# Reshaping a minibinder against a Nudix hydrolase domain-containing protein

The binder covers a surface of this Nudix hydrolase domain-containing protein where strands carrying aromatic and charged side chains meet loops and a glutamate-bearing helix. All structures and binding outcomes described here come from computational prediction, not measurement.

Target sequence: MRWQVFGRRRVYGSEWVELWLDDVEIPGVGRVEHHVLRMPRACATAVVTDERGRFLLLYRHRFITGRWGWELPAGWVEAGEEPAAAIAREVEEETGWRPGRVEPLTEYFALTGISDARFHAFHVTGCTYVGEPRDAAEATRVEWLPEAEVVELLTGGQVSDGATQAALSYYLGPHRLAGG

Starting binder, 73 residues: SQQELFEFLDKILDKFEEVADKILENGGDEDDLEDAFDEFKEILKAAVDDEDLFRFYAFMLKRRFRRVLERHK

Modelled complex:
């Protein structure tokens, strides 16, 4: 059943995130005030492969979770920027590899129970090395990994980033089975 | 600094690869290589307090192990 929204109020807002309280009627439950995180910007991620079938991954620390983990290149889509352009920029800035071809892979909402956060995943190929990444080297390690090693990281619990898991799992499974 | 820690740990990986190459050059086998791997893994475990970083360097050590095996085939 469709839940009906009778009103909304913004509790907090910035160019990065908005917290709203929505007045919602839940069938069979009643009227509740539901927390909603509205994200002004989409996020883009890249499954980057080379001619040998290796994957470009980063190893980095995330202050929010306090964890180190392996991740795909990713970043915010800036105002007025197309998602494909955003991810091409982010791949180069984070890894020092300039994309040649950027193709859509999948799109999804990451946390539909609380947020409209939208993700655009791309398959990126034809990369050429253009120098050291512009991010501080201390915060990020960049590696080309054979597929077997990527699967090892996924099954071994060294990928805690949801956007990374989503894009890699889609690419390695459904995308291939559908002939992609 | 964090940079200095990573440089130190990377040198441990480099040393393992050097030792592993010499083992095979001197007629050692994969069992001898596994013994060296286990020893260096303990060295990494003693050098790194953070479990995530230890798992990273253990993974990288395993990549060096595979690379040495491939090089000597």
């Amino acid at each position: 059943m469709r839940w009906q929204v009778f009103g909304r109020r913004r509790v907090y807002g910035s160019e990065w995130v908005e917290l709203w309280l929505d007045d919602v009627e839940i069938p069979g439950v009643g009227r509740v005030e539901h927390h909603v995180l509205r994200m002004p910007r989409a996020c883009a991620t890249a499954v980057v492969t080379d001619e040998r079938g290796r994957f470009l991954l980063l190893y980095r620390h995330r202050f929010i979770t306090g964890r180190w983990g392996w991740e795909l290149p990713a970043g915010w889509v800036e105002a007025g920027e197309e998602p494909a352009a955003a991810i091409a920029r982010e791949v180069e800035e984070e890894t020092g590899w300039r994309p040649g071809r950027v193709e859509p892979l999948t799109e999804y909402f990451a946390l539909t129970g609380i947020s409209d956060a939208r993700f655009h995943a791309f398959h990126v190929t034809g990369c050429t090395y253009v120098g050291e990444p512009r991010d501080a080297a201390e915060a990020t390690r960049v590696e080309w990994l054979p597929e077997a090693e990527v699967v090892e990281l996924l099954t071994g619990g060294q990928v805690s980033d949801g956007a990374t898991q989503a894009a890699l799992s889609y690419y390695l499974g459904p995308h291939r089975l559908a002939g992609g | 600094s964090q940079q200095e820690l990573f440089e130190f740990l990377d040198k441990i990986l480099d040393k393992f690869e050097e030792v592993a190459d010499k083992i095979l050059e001197n007629g050692g086998d994969e069992d001898d290589l596994e013994d060296a791997f286990d020893e260096f893994k303990e060295i990494l475990k003693a050098a790194v307090d953070d479990e995530d970083l230890f798992r990273f360097y253990a993974f990288m050590l395993k990549r060096r192990f595979r690379r040495v095996l491939e090089r000597h085939k």

The binder's first and third helices face the target's Y59, W68, W70 and R141, while the third also reaches the target's E143, E149 and E152. Each candidate makes replacements in the current lead, initially the starting binder, and is compared with it.

## D10K, L53V and F59W

With D10K, L53V and F59W, the predicted hold on the target is far looser. No reliable pose emerges, leaving only the old contacts to reason from. D10 forms a salt bridge with target R141, which lysine would probably repel. Valine shortens the side chain against target Y59 and W68, and tryptophan adds bulk beside target W70.

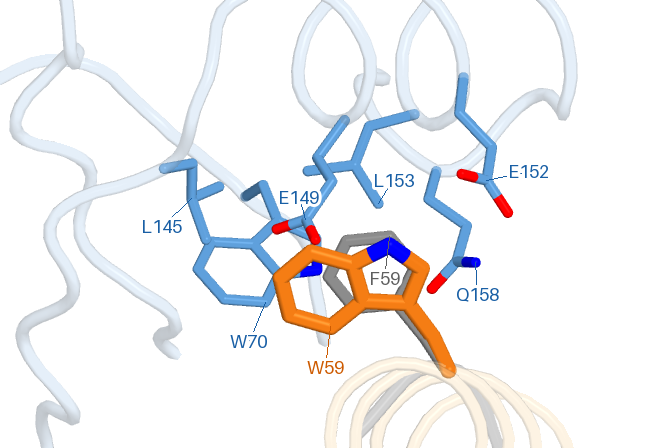
F59W, overlaid on the earlier pose near target W70, E149, E152 and L153, with the old side chain gray, the new one orange and target residues blue. Each close-up shows one of several predicted models, with close polar atoms joined by dashes; some don't hold up in repeat predictions, and the text doesn't count them.

## Q3E, F56Y and F59M

The replacements Q3E, F56Y and F59M greatly loosen the modelled grip, and the binder's placement is uncertain. Q3 has no stable contact to lose, but both phenylalanines rest on target W70. Methionine may cover that surface less well than a flat ring, though no single replacement can be blamed.

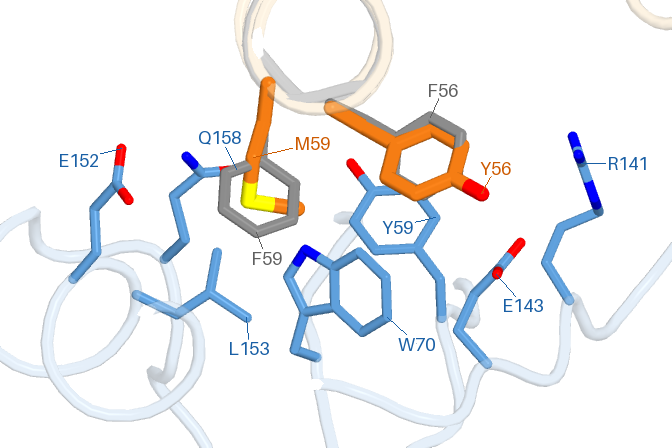
F59M and F56Y, overlaid on the earlier pose near target Y59, W70, R141 and L153.

## D50N, D52H and L53T

The set D50N, D52H and L53T is predicted to underperform the current lead by far, with no dependable pose. D50 only grazes target W68, but D52 forms a salt bridge with target R67 and hydrogen-bonds to the W68 backbone. Histidine lacks the negative charge for that bridge, and threonine shortens the neighbouring side chain.

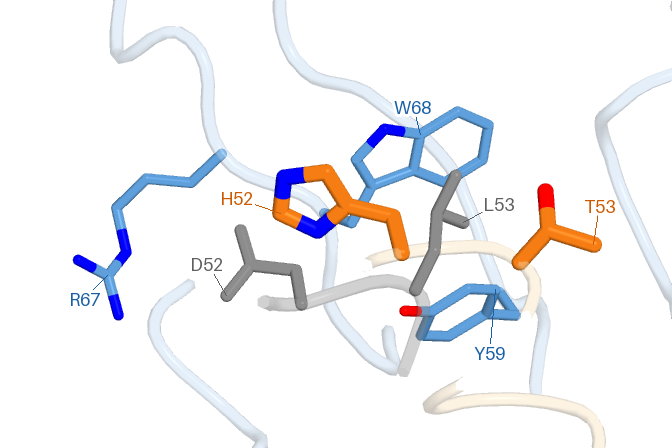
D52H and L53T beside target Y59, R67 and W68.

## F6M and F56Y

Judged against the current lead, the F6M and F56Y candidate has a firmer predicted hold. Flexible M6 keeps the contact with target W68 and also reaches R141. Y56 stays against target Y59 and W70 but stops packing on R141, and L53 slips off target Y59. These contacts do not clearly explain the gain. Both replacements carry forward.

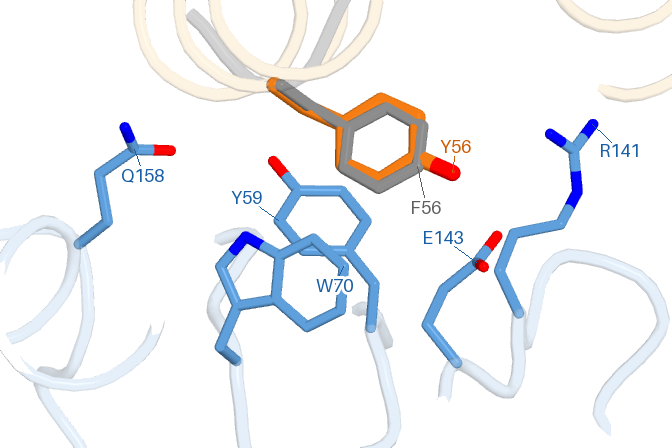
F56Y among target Y59, W70, R141 and E143.

## Q2I, Q3E and M60Q

Introducing Q2I, Q3E and M60Q tightens the computed grip. Q60 trades methionine's packing on target W70 for a hydrogen bond to E143, which Y56 now bonds as well. I2 offers target W68 a nonpolar partner.

Those changes may outweigh E3's like charge near target E138 and the lost hydrogen bonds from Y57 to target R141 and from R63 to the target's W144 backbone. This candidate becomes the current lead.

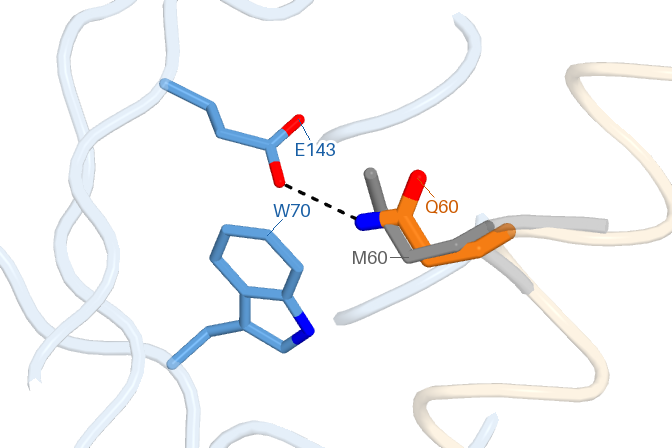
M60Q beside target W70 and E143.

## E3T, D50E and K62P

Together, E3T, D50E and K62P fall far behind the current lead in predicted binding. T3 gains a hydrogen bond to target E138, and E50 gives up only a marginal contact. However, P62 removes a salt bridge to target E152, and R66 loses its bridge to E152 too. Proline, which lacks the backbone hydrogen a helix needs, may distort this stretch.

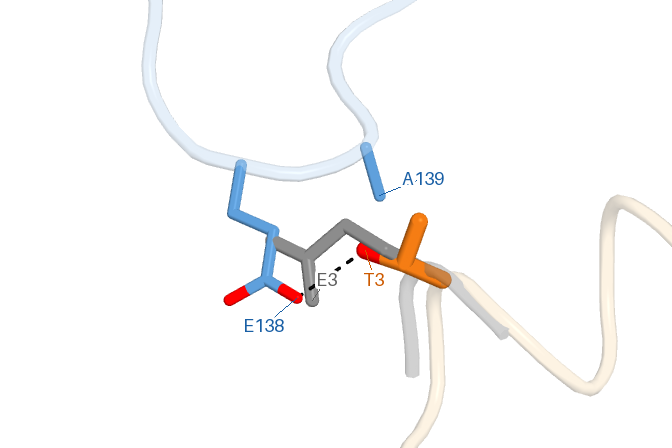
E3T beside target E138 and A139.

## E3D, Y56F and Q60L

With E3D, Y56F and Q60L, the expected hold is much looser. D3 retains the like charge near target E138. Phenylalanine lacks the hydroxyl through which Y56 bonds target R141 and E143 in the current lead, and leucine loses Q60's bond to E143. Stripping away these polar partners plausibly costs more than new bonds, such as Y57's to target R141, repay.

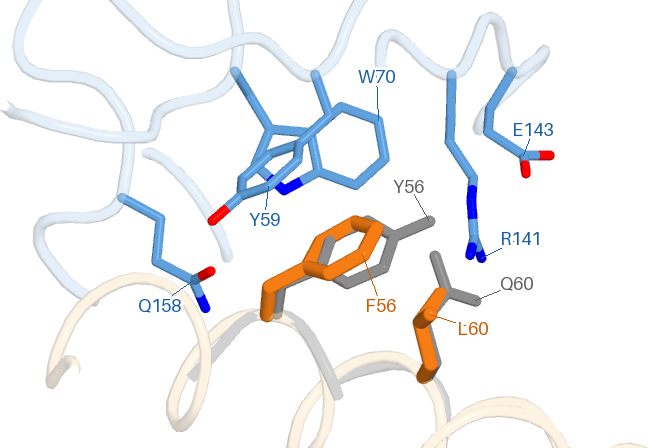
Y56F and Q60L near target Y59, W70, R141 and E143.

## R55L, Y56K and R63H

Replacing three residues, as R55L, Y56K and R63H, sharply weakens the predicted grip and leaves no trustworthy pose. Leucine would relieve R55's like charge near target R67. Lysine, however, removes the ring against target Y59 and W70, and short, mostly neutral histidine is unlikely to sustain R63's salt bridges to target E143 and E149.

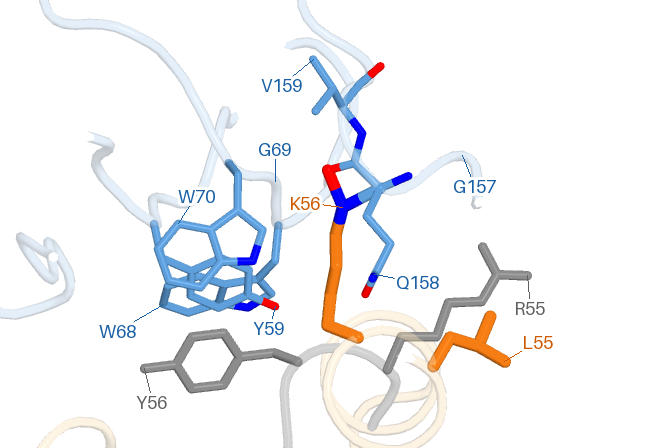
Y56K and R55L near target Y59, W68, W70 and Q158.

## L53M, R55E and Y56H

The set L53M, R55E and Y56H is computed to bind far less well than the current lead, again without a reliable pose. Glutamate might seem a good partner for target R67, but any benefit is hidden. Histidine may be too short to reproduce Y56's hydrogen bonds, and methionine changes the shape presented to target Y59 and W68.

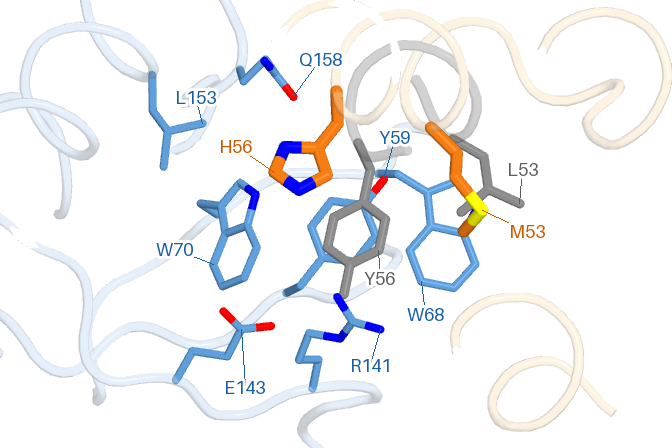
Y56H and L53M near target Y59, W68, W70 and E143.

## Y56F and K62A

Against the current lead, Y56F with K62A has a looser predicted hold. F56 still rests on target Y59 and W70 but loses the hydrogen bonds to R141 and E143, while A62 loses the salt bridge to target E152. Y57 regains its bond to target R141, apparently too little compensation.

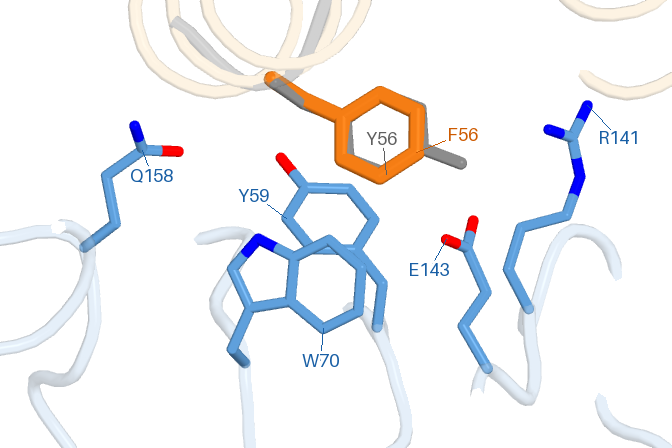
Y56F among target Y59, W70, R141 and E143.

## E3M, L53Q and Y57Q

Altering the binder by E3M, L53Q and Y57Q loosens its modelled grip. M3 removes the like charge near target E138 but only brushes T140. Q53 scarcely meets target Y59 and W68, where leucine packs, and Q57 gives up a faint contact with target R141. Lost packing at position 53 is a plausible cause, even though M6 now reaches target Y59.

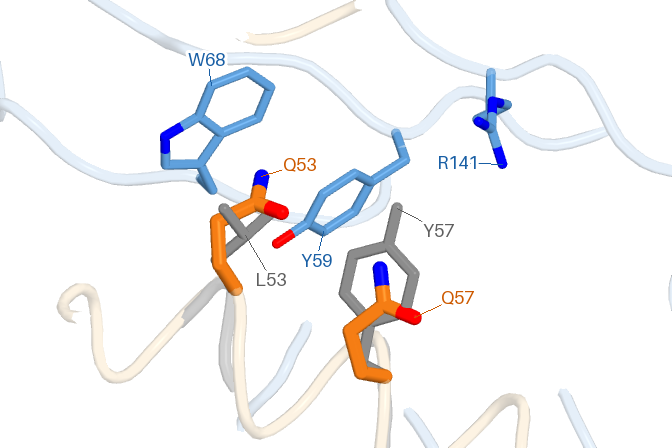
L53Q and Y57Q near target Y59, W68 and R141.

## I2M, D52M and L53T

The candidate with I2M, D52M and L53T trails the current lead badly in predicted binding, and its pose is unresolved. All three original residues touch target W68. Methionine at 52 can supply neither the salt bridge to target R67 nor aspartate's side-chain hydrogen bonding. Both candidates that replace D52 also carry L53T, so their effects cannot be separated.

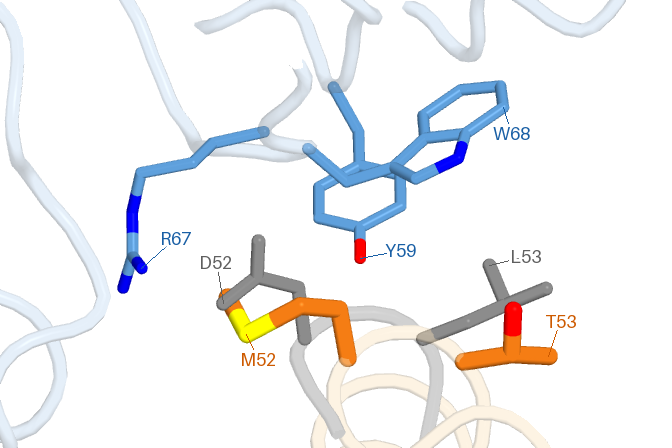
D52M and L53T beside target Y59, R67 and W68.

## M6F, L53N and Y57F

With M6F, L53N and Y57F, the predicted hold is firmer. The restored F6 ring spreads across target Y59, W68, A139 and R141, and I2 and E3 settle against the loop carrying target E138. N53 keeps the contact with target W68 and adds hydrogen bonds to Y59, suggesting that a polar group works here if it finds a partner. F57, like the tyrosine before it, only skims target R141. All three carry forward.

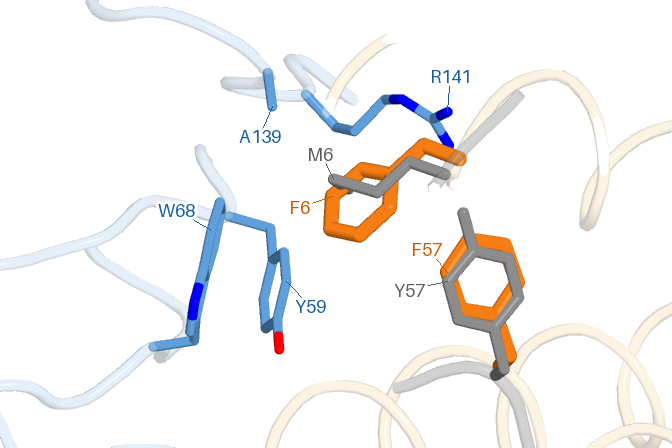
M6F and Y57F near target Y59, W68, A139 and R141.

## D38E, A46E and R67Q

The replacements D38E, A46E and R67Q leave the computed grip about as it was. None of these binder positions makes lasting contact with the target before or after, which probably explains the indifference. The current lead stays.

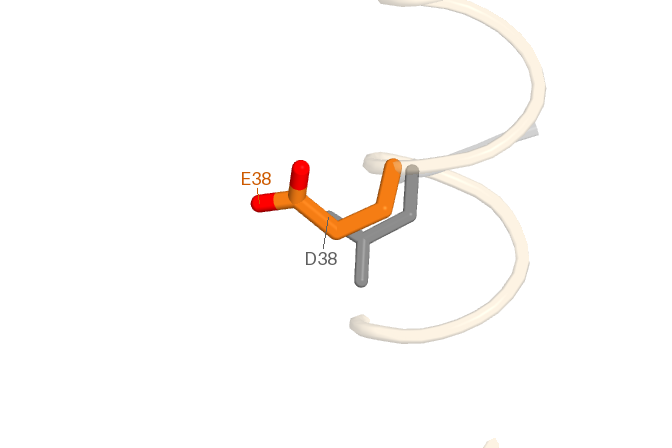
D38E, with no target residue close enough to draw.

## E3Y, F59W and R63L

The set E3Y, F59W and R63L is predicted to underperform the current lead by a wide margin. Y3 loses E3's hydrogen bond to the target's A139 backbone. W59 gains a bond to target E152, but L63 forfeits the salt bridges to E143 and E149. Q60's bond to target E143, K62's bridge to E152 and R66's bridge to E149 also vanish, so a disrupted polar network is the likely cost.

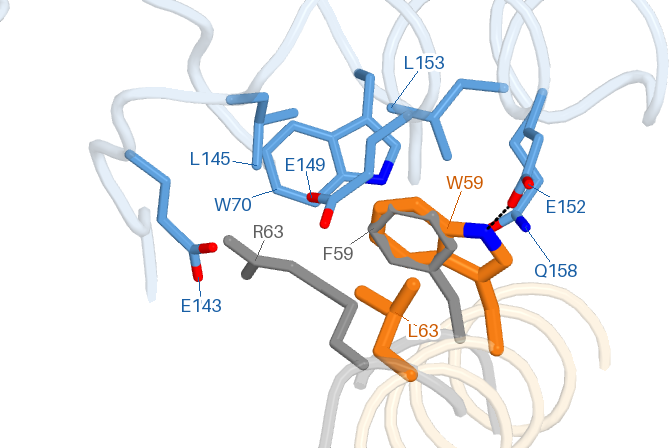
F59W and R63L near target W70, E143, E149 and E152.

## The resulting design

The best design carries Q2I, Q3E, L53N, F56Y, Y57F and M60Q, with position 6 back at phenylalanine. It is predicted to bind far better than the starting binder, with a confidently modelled interface.

Final sequence: SIEELFEFLDKILDKFEEVADKILENGGDEDDLEDAFDEFKEILKAAVDDEDNFRYFAFQLKRRFRRVLERHK

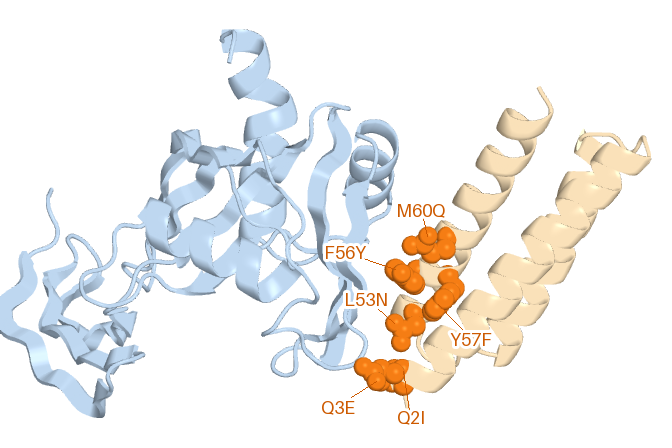
The final complex, with the target pale blue, the binder pale orange and side chains that differ from the start as orange spheres.

## What this target wants

The predictions favor nonpolar cover for the target's aromatic side chains: the binder's I2 and F6 against W68, and its F59 against W70 and L153. At binder position 56 they favor tyrosine, whose ring packs while its hydroxyl reaches target R141 and E143. They also favor well-placed amides, with N53 bonding target Y59 and Q60 bonding target E143.

The favored designs keep the binder's D10 and D52 opposite target R141 and R67, and its K62, R63 and R66 opposite the acidic patch of E143, E149 and E152.

The predictions discourage removing those salt bridges, placing proline in the third helix, or giving position 53 a side chain that neither packs nor bonds. Relieving the like charges at binder positions 3 and 55 never rescues a candidate. Because replacements always come in groups, these preferences remain inferences about individual residues.